Substitutions in a minibinder against a MarR family regulator

A tryptophan is the most distinctive residue of this site on a MarR family transcriptional regulator from Bacillota. Its broad ring lies on a target helix that also presents a phenylalanine and a histidine. The starting binder is a helical protein of 92 residues.

Target sequence: MEKEKSICFSLKRVNHIVERGIHTSLAAAGFDEITNMHGWILGFLYHAQQPVYQKDIESNFGIARSTVTNILQLMEKKGYLTRTTDEHDARLKRLELTELGKRVHLDTIAVIDSAHDTMEAGVTDEERRICFEVLEKICKNVEKITGGE

Starting binder: MAEEVMELYSGGGSPDFSAIGPYELHKLMVILEKLEKKEKLTEEDIEFAREMKRALETIRRLSKNPFVKRLAEQGLSAIDEILEKYEEQKRS

The two are predicted to dock like this:
């Protein structure tokens, strides 16, 4: 049980536990309704170096306009961003993070960072190095099954 | 480098990109900010960059989506620049 099956079985189990741990940490900090796409959009807007329009979210993430509109409307209702019509082209909806949106982005990052620290507490540098080596070996072996394209 | 990292956001929502999320991209952007400010990169920064490199290499090798493979190649180029600048930093 432990030797021939325990690494792959353990990976599935640990991944589920880690994902739950991060979700629990976010929920405890008040972010239980932050969807994965909310995080992607917040991060994209937070780091953008030029004006972002709704169409950029559509093309960047490959998401249908109606779906993007629904997501952005909810984020706007929560106060994370504003959507303003461009004064020269009514088809363009300009997106900007509010101060709350910026804080939510940074706070969710900090919560995840803290959760990682807690989950890795007591793991030595040598244990980390060996763990990453083992994981890489497993990844390469999986490529033999999938054909390594 | 910042533009190449920003393009990695295009991987969001793709199942091939599931190992890389907004948290990882934020940490990578912080490393780029350090480089712009001429701040020294730490060993932790480089370990994270190497982990990102492994993730992107896996995506490049295993994804059947040409767009995702191209994103991974662009991201790898950005990571290699970060690693190169760290080596320059060590020599000075």
């Amino acid at each position: 049980m432990e030797k021939e099956k325990s690494i792959c079985f353990s990976l599935k189990r640990v991944n589920h536990i880690v994902e739950r741990g991060i979700h629990t940490s976010l929920a405890a900090a008040g972010f239980d309704e932050i969807t994965n796409m909310h995080g992607w959009i917040l991060g994209f807007l937070y780091h953008a170096q030029q004006p972002v329009y709704q169409k950029d979210i559509e093309s960047n993430f490959g998401i249908a306009r109606s779906t993007v509109t629904n997501i952005l409307q909810l984020m706007e209702k929560k106060g994370y961003l504003t959507r303003t019509t461009d004064e020269h082209d009514a088809r363009l909806k300009r997106l900007e993070l509010t101060e709350l949106g910026k804080r939510v982005h940074l706070d969710t990052i900090a919560v995840i960072d803290s959760a990682h620290d807690t989950m890795e507490a007591g793991v030595t540098d040598e244990e980390r190095r060996i763990c990453f080596e083992v994981l890489e070996k497993i990844c390469k072996n999986v490529e033999k099954i999938t054909g390594g394209e | 480098m910042a533009e190449e990292v920003m393009e990695l956001y295009s991987g969001g929502g793709s199942p091939d990109f599931s190992a890389i999320g907004p948290y990882e991209l934020h940490k990578l952007m912080v490393i780029l900010e350090k480089l712009e400010k001429k701040e020294k990169l730490t060993e932790e920064d480089i370990e994270f960059a190497r982990e990102m490199k492994r993730a992107l290499e896996t995506i490049r090798r295993l994804s059947k989506n040409p767009f995702v493979k191209r994103l991974a190649e662009q991201g790898l180029s950005a990571i290699d620049e970060i690693l190169e600048k760290y080596e320059e930093q060590k020599r000075s």

All structures and binding changes here are a computational model's predictions, not observations. Each round alters the reference, meaning the best design so far. Substituted residues always belong to the binder, and the partners they touch belong to the target.

Round 1. Methionine goes in place of Tyr9, and isoleucine in place of Pro22. Tyr9, on the first helix, rests against target Trp40, Gly43 and Phe44, while Pro22, on the second, meets Gly39 and Trp40. The modelled interface deteriorates sharply, and the starting design remains the reference. No reliable pose emerges, perhaps because both rings fit closely around Trp40.

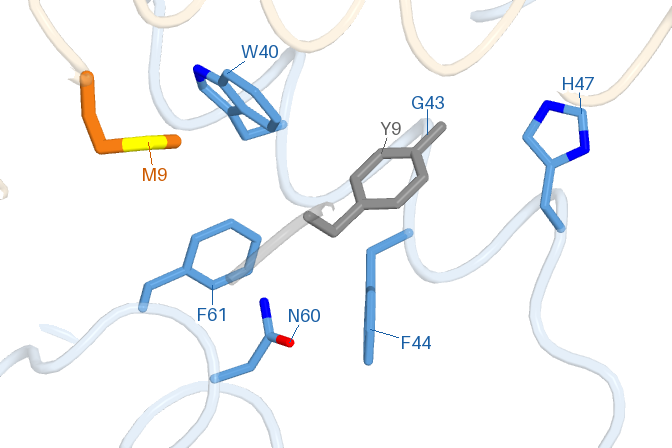
Methionine (orange) in place of binder Tyr9 (gray), overlaid on the reference pose near target Trp40, Gly43 and Phe44 (blue). Dashes in these pictures mark polar contacts in a single prediction; a bond that most other predictions lack is treated as absent in the text.

Round 2. Leucine stands in place of Ala2, which grazes target Gln49, and arginine in place of Phe67, a fourth-helix residue with no steady partner. The modelled interaction gets stronger, and both are carried forward. The longer Leu2 packs against Gln49, a plausible source of the gain. Arg67 has no steady partner either, and binder Ser10 loses its hydrogen bond to Asn60.

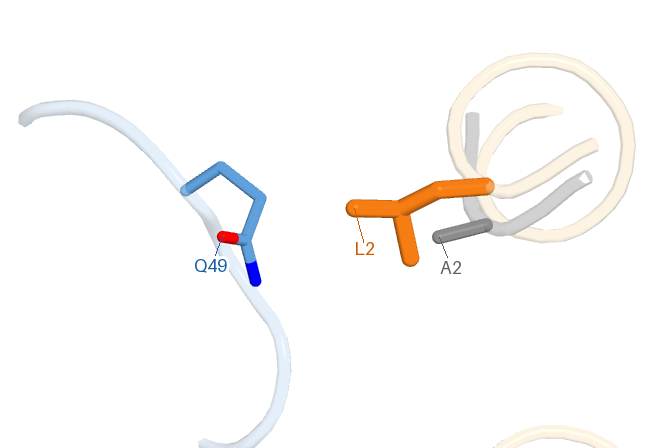
Leucine in place of binder Ala2, beside target Gln49.

Round 3. The variant has phenylalanine in place of Tyr9, which here hydrogen-bonds to the backbone of target Gly43, and asparagine in place of Met29, a second-helix residue lying against His47. It is far less likely to bind, by the model, and is dropped. The model cannot place it confidently. Losing the hydroxyl or putting a polar amide at a packing position could be responsible.

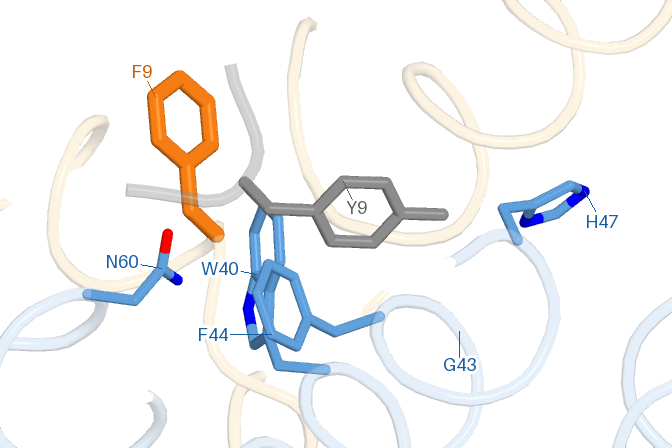
Phenylalanine in place of binder Tyr9, overlaid on the reference pose near target Trp40, Gly43 and His47.

Round 4. The first helix takes valine in place of Met6, which touches target Phe44 and His47, and methionine in place of Glu7, which has no stable contact. The modelled interface improves, and this becomes the reference. Val6 keeps both partners, while Met7 reaches Phe44 and Asn60, probably covering more nonpolar surface. Binder Tyr9 now packs against and hydrogen-bonds to His47, although its backbone bond to Asn60 goes. Binder Ser10 bonds to the Asn60 backbone.

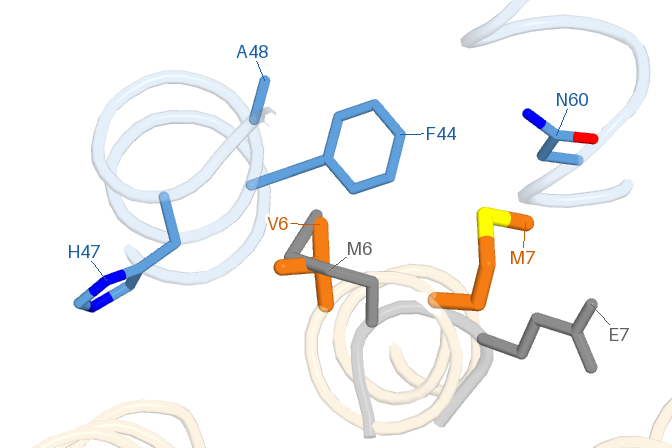
Valine and methionine in place of binder Met6 and Glu7, with target Phe44, His47 and Asn60.

Round 5. Phenylalanine goes in place of Tyr9 and Met29, both against target His47, and of Arg67, which now hydrogen-bonds to the backbone of Asn60 and Phe61. Valine goes in place of Ala49, which lacks a steady contact. The modelled interaction gets much weaker, and the reference stands. Phe9 and Phe29 preserve the packing, but the hydrogen bonds from binder positions 9, 10 and 67 disappear, suggesting that shape alone is insufficient.

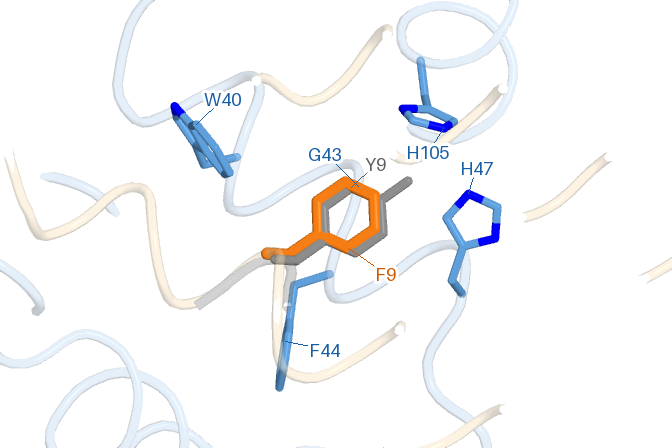
Phenylalanine in place of binder Tyr9, among target Trp40, Phe44 and His47.

Round 6. Valine and arginine stand in place of Ile20 and Gly21, loop residues that brush target Trp40. Glycine goes in place of Leu62, which has no steady partner, and methionine in place of the backbone-binding Arg67. By the model, binding becomes far less likely, so none is kept. No dependable pose results. Methionine cannot reproduce arginine's hydrogen bonds, and glycine may loosen the third helix.

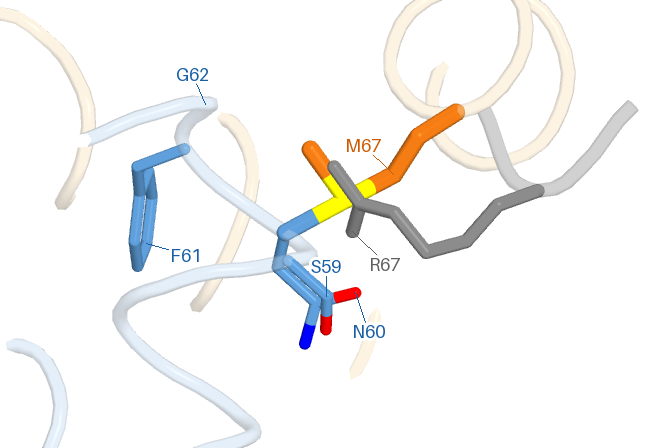
Methionine in place of binder Arg67, overlaid on the reference pose near target Asn60 and Phe61.

Round 7. This round puts valine in place of Met7, which lies against target Phe44 and Asn60, and isoleucine in place of Leu8, which skims Trp40. The modelled interaction gets weaker, and both are discarded. Val7 appears too short, only grazing methionine's partners. Ile8 and binder Phe17 both lose touch with Trp40.

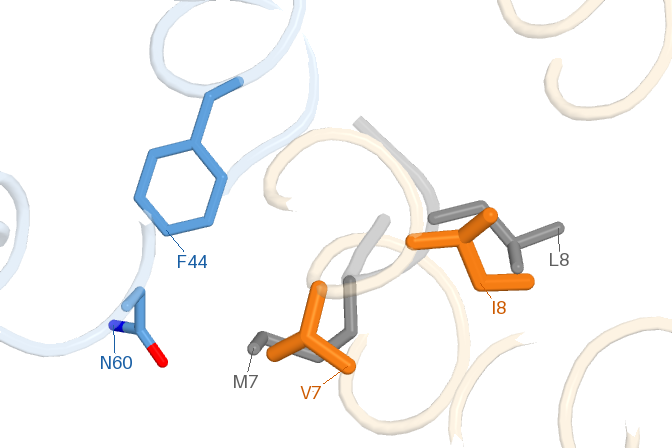
Valine and isoleucine in place of binder Met7 and Leu8, with target Phe44 and Asn60.

Round 8. Serine goes in place of Leu2, against target Gln49, and histidine in place of Leu25, against Trp40. Phenylalanine stands in place of both Tyr9 and Arg67, the hydrogen-bonding partners of His47 and the Asn60–Phe61 backbone. The modelled interface deteriorates severely, leaving the reference unchanged. The binder shifts: Ser2 and Phe9 have no lasting contacts, His25 meets His47, and Phe67 meets Gly62. Too many anchors may have gone at once.

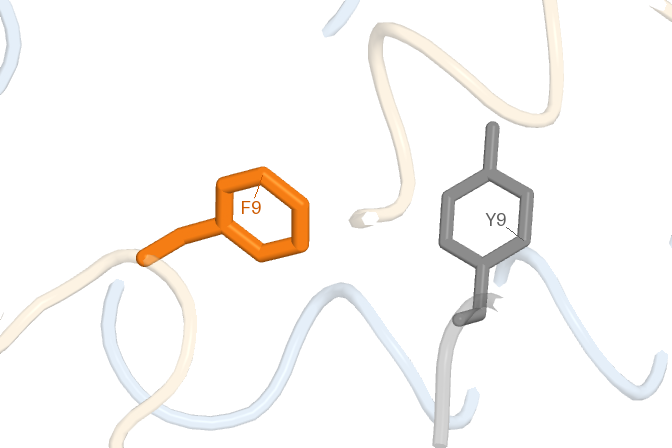
Phenylalanine in place of binder Tyr9, with the reference overlaid on the variant's pose and no target residues drawn.

Round 9. The substitutions are isoleucine in place of Gly13, which lightly touches target Met37, Phe61 and Ile63, and tyrosine in place of His26, which hydrogen-bonds to His47 and His105 and rests on Ile109. The variant is much less likely to bind, by the model, and is set aside. Its placement is uncertain, but either larger side chain could crowd the interface.

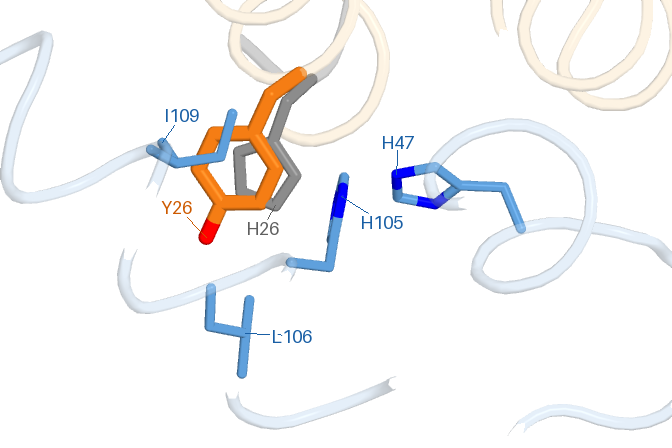
Tyrosine in place of binder His26, overlaid on the reference pose near target His47, His105 and Ile109.

Round 10. Valine and serine go in place of Ile20 and Gly21, at the edge of target Trp40. Valine also stands in place of Leu25, against Trp40, and alanine in place of Met29, against His47. The modelled interaction gets stronger, and all four enter the reference. Positions 20, 21 and 25 only brush Trp40, while Ala29 still meets His47. Binder His26 trades its hydrogen bond to His47 for packing, and binder Glu3 reaches Gln49. Smaller side chains may let the second helix settle, though the contacts give no clear explanation.

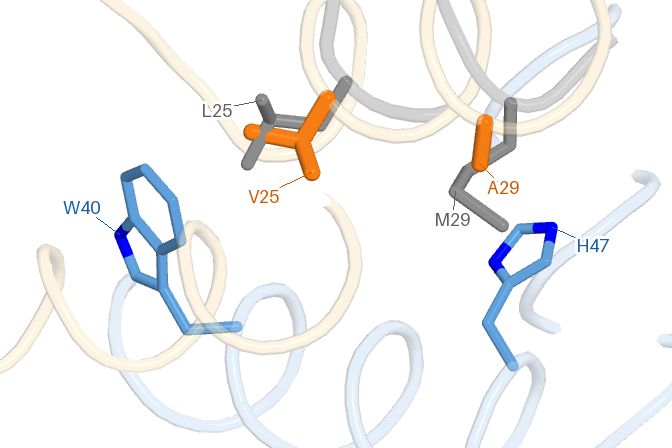
Alanine and valine in place of binder Met29 and Leu25, with target His47 and Trp40.

Round 11. The third helix receives tyrosine in place of Glu47, which forms a salt bridge with target Arg128, and serine in place of Leu62, still without a steady partner. The modelled interface deteriorates, and neither is retained. Tyr47 packs against Phe132 but cannot pair charges. Binder Arg61 loses its bridge to Glu143, and binder Glu51 nears the like-charged Glu136. These costs seem to outweigh a new bridge from binder Lys27 to Asp113.

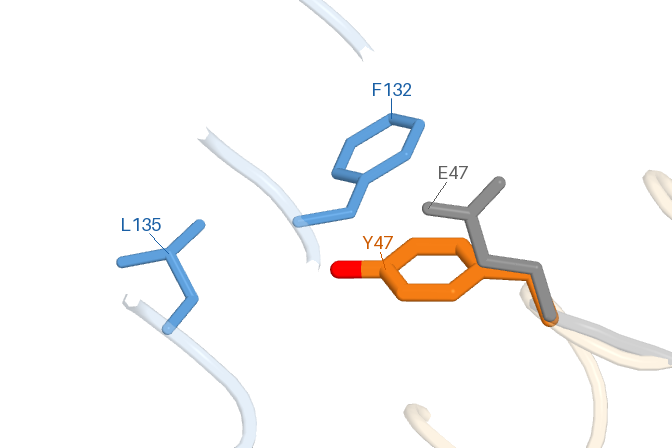
Tyrosine in place of binder Glu47, near target Phe132 and Leu135, with the reference overlaid on the variant's pose.

Round 12. Asparagine goes in place of Val6 and threonine in place of Tyr9, both against target Phe44 and His47. Tyrosine stands in place of Phe17, a loop residue on Trp40, and of Arg61, which pairs with Glu143. The modelled interaction gets far weaker, and the reference holds. In a shifted pose, Thr9 touches only Phe61 and Tyr17 leaves Trp40. New hydrogen bonds from Asn6 to the Phe44 backbone, and from Tyr61 to Thr146 and the Gly148 backbone, apparently cannot offset the lost ring packing and salt bridge.

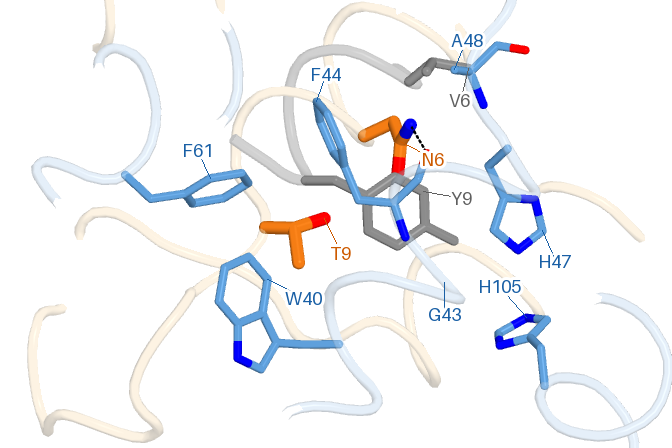
Threonine and asparagine in place of binder Tyr9 and Val6, with target Trp40, Phe44, His47 and Phe61.

Round 13. Tryptophan goes in place of Tyr9 and tyrosine in place of Ser21, both near target Trp40. Tyrosine and lysine go in place of Glu47 and Arg54, which bridge to Arg128 and Glu136. By the model, the variant is far less likely to bind, and it is abandoned. No trustworthy pose is found; added bulk near Trp40 and the lost negative charge are both possible causes.

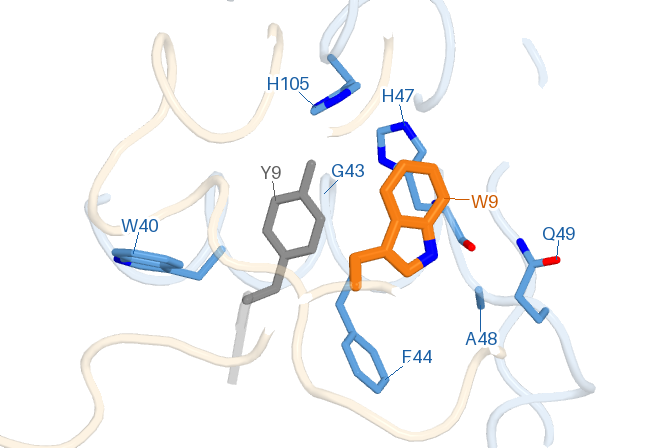
Tryptophan in place of binder Tyr9, overlaid on the reference pose near target Trp40, Phe44 and His47.

Round 14. The variant carries leucine in place of Tyr9, which spans target Trp40 to His47, and asparagine in place of Arg54, the partner of Glu136. The modelled interface deteriorates greatly, so the reference stays. Leu9 still touches Trp40, Gly43 and Phe44 but misses His47, and neutral Asn54 hardly reaches Glu136. Both lost polar links probably contribute.

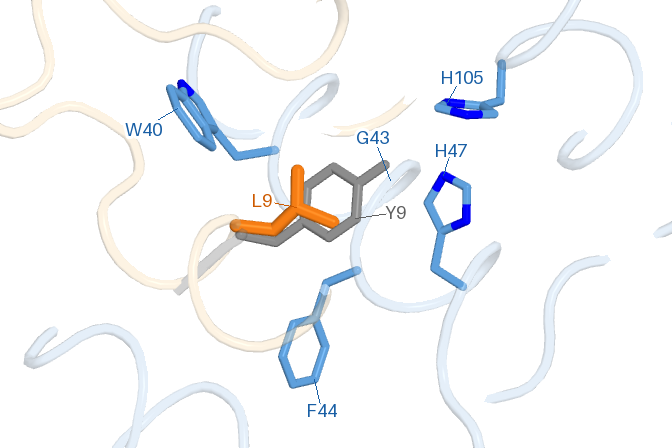
Leucine in place of binder Tyr9, with target Trp40, Phe44 and His47.

Round 15. Phenylalanine, isoleucine and tryptophan stand in place of Tyr9, Phe17 and Val20, which all border target Trp40. Asparagine goes in place of Leu62, which has no stable contact. The modelled interaction gets much weaker, and the variant is dropped. Without a credible pose, the missing hydroxyl and reshaped loop are only candidate explanations.

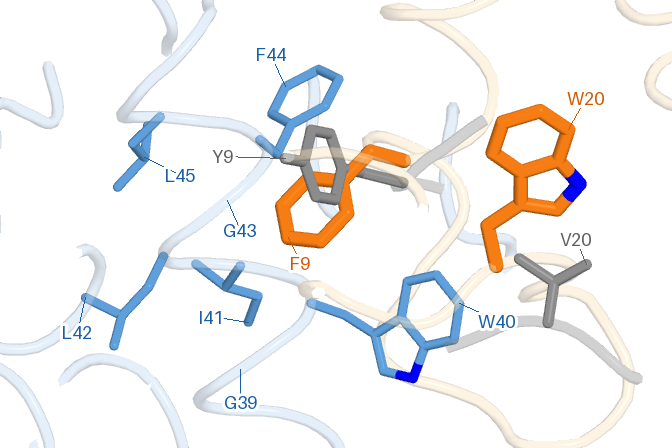
Phenylalanine and tryptophan in place of binder Tyr9 and Val20, overlaid on the reference pose near target Trp40 and Phe44.

The best design comes from round 10 and combines the substitutions of rounds 2, 4 and 10. It is far more likely to bind than the start, by the model, and its interface is predicted with confidence.

Final binder: MLEEVVMLYSGGGSPDFSAVSPYEVHKLAVILEKLEKKEKLTEEDIEFAREMKRALETIRRLSKNPRVKRLAEQGLSAIDEILEKYEEQKRS

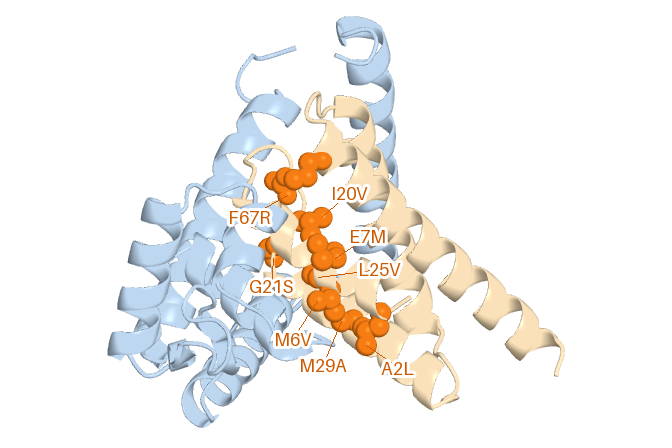
The final complex, with the target pale blue, the binder pale orange and the side chains that differ from the start as orange spheres.

The predictions favor a binder that covers target Trp40, Gly43, Phe44 and His47. Binder Tyr9 is central, supplying a ring for packing and a hydroxyl for His47. Every variant replacing it fares far worse in the model, although each carries other substitutions too. Around it, the model favors nonpolar binder residues: leucine at 2, valine at 6, a long methionine at 7, and Phe17 and Pro22 against Trp40. Small side chains suffice at 21, 25 and 29.

Polar groups complete the predicted interface. Binder Ser10 and Arg67 bond to the target backbone around Asn60, His26 bonds to target His105, and Tyr23, never varied, bonds to target Asp113 and His116. Binder Glu47, Arg54 and Arg61 complement the charges of target Arg128, Glu136 and Glu143. The predictions argue against removing those charges, shortening Met7, adding bulk at binder positions 13, 20, 21 or 26, or giving up the hydroxyl of Tyr9.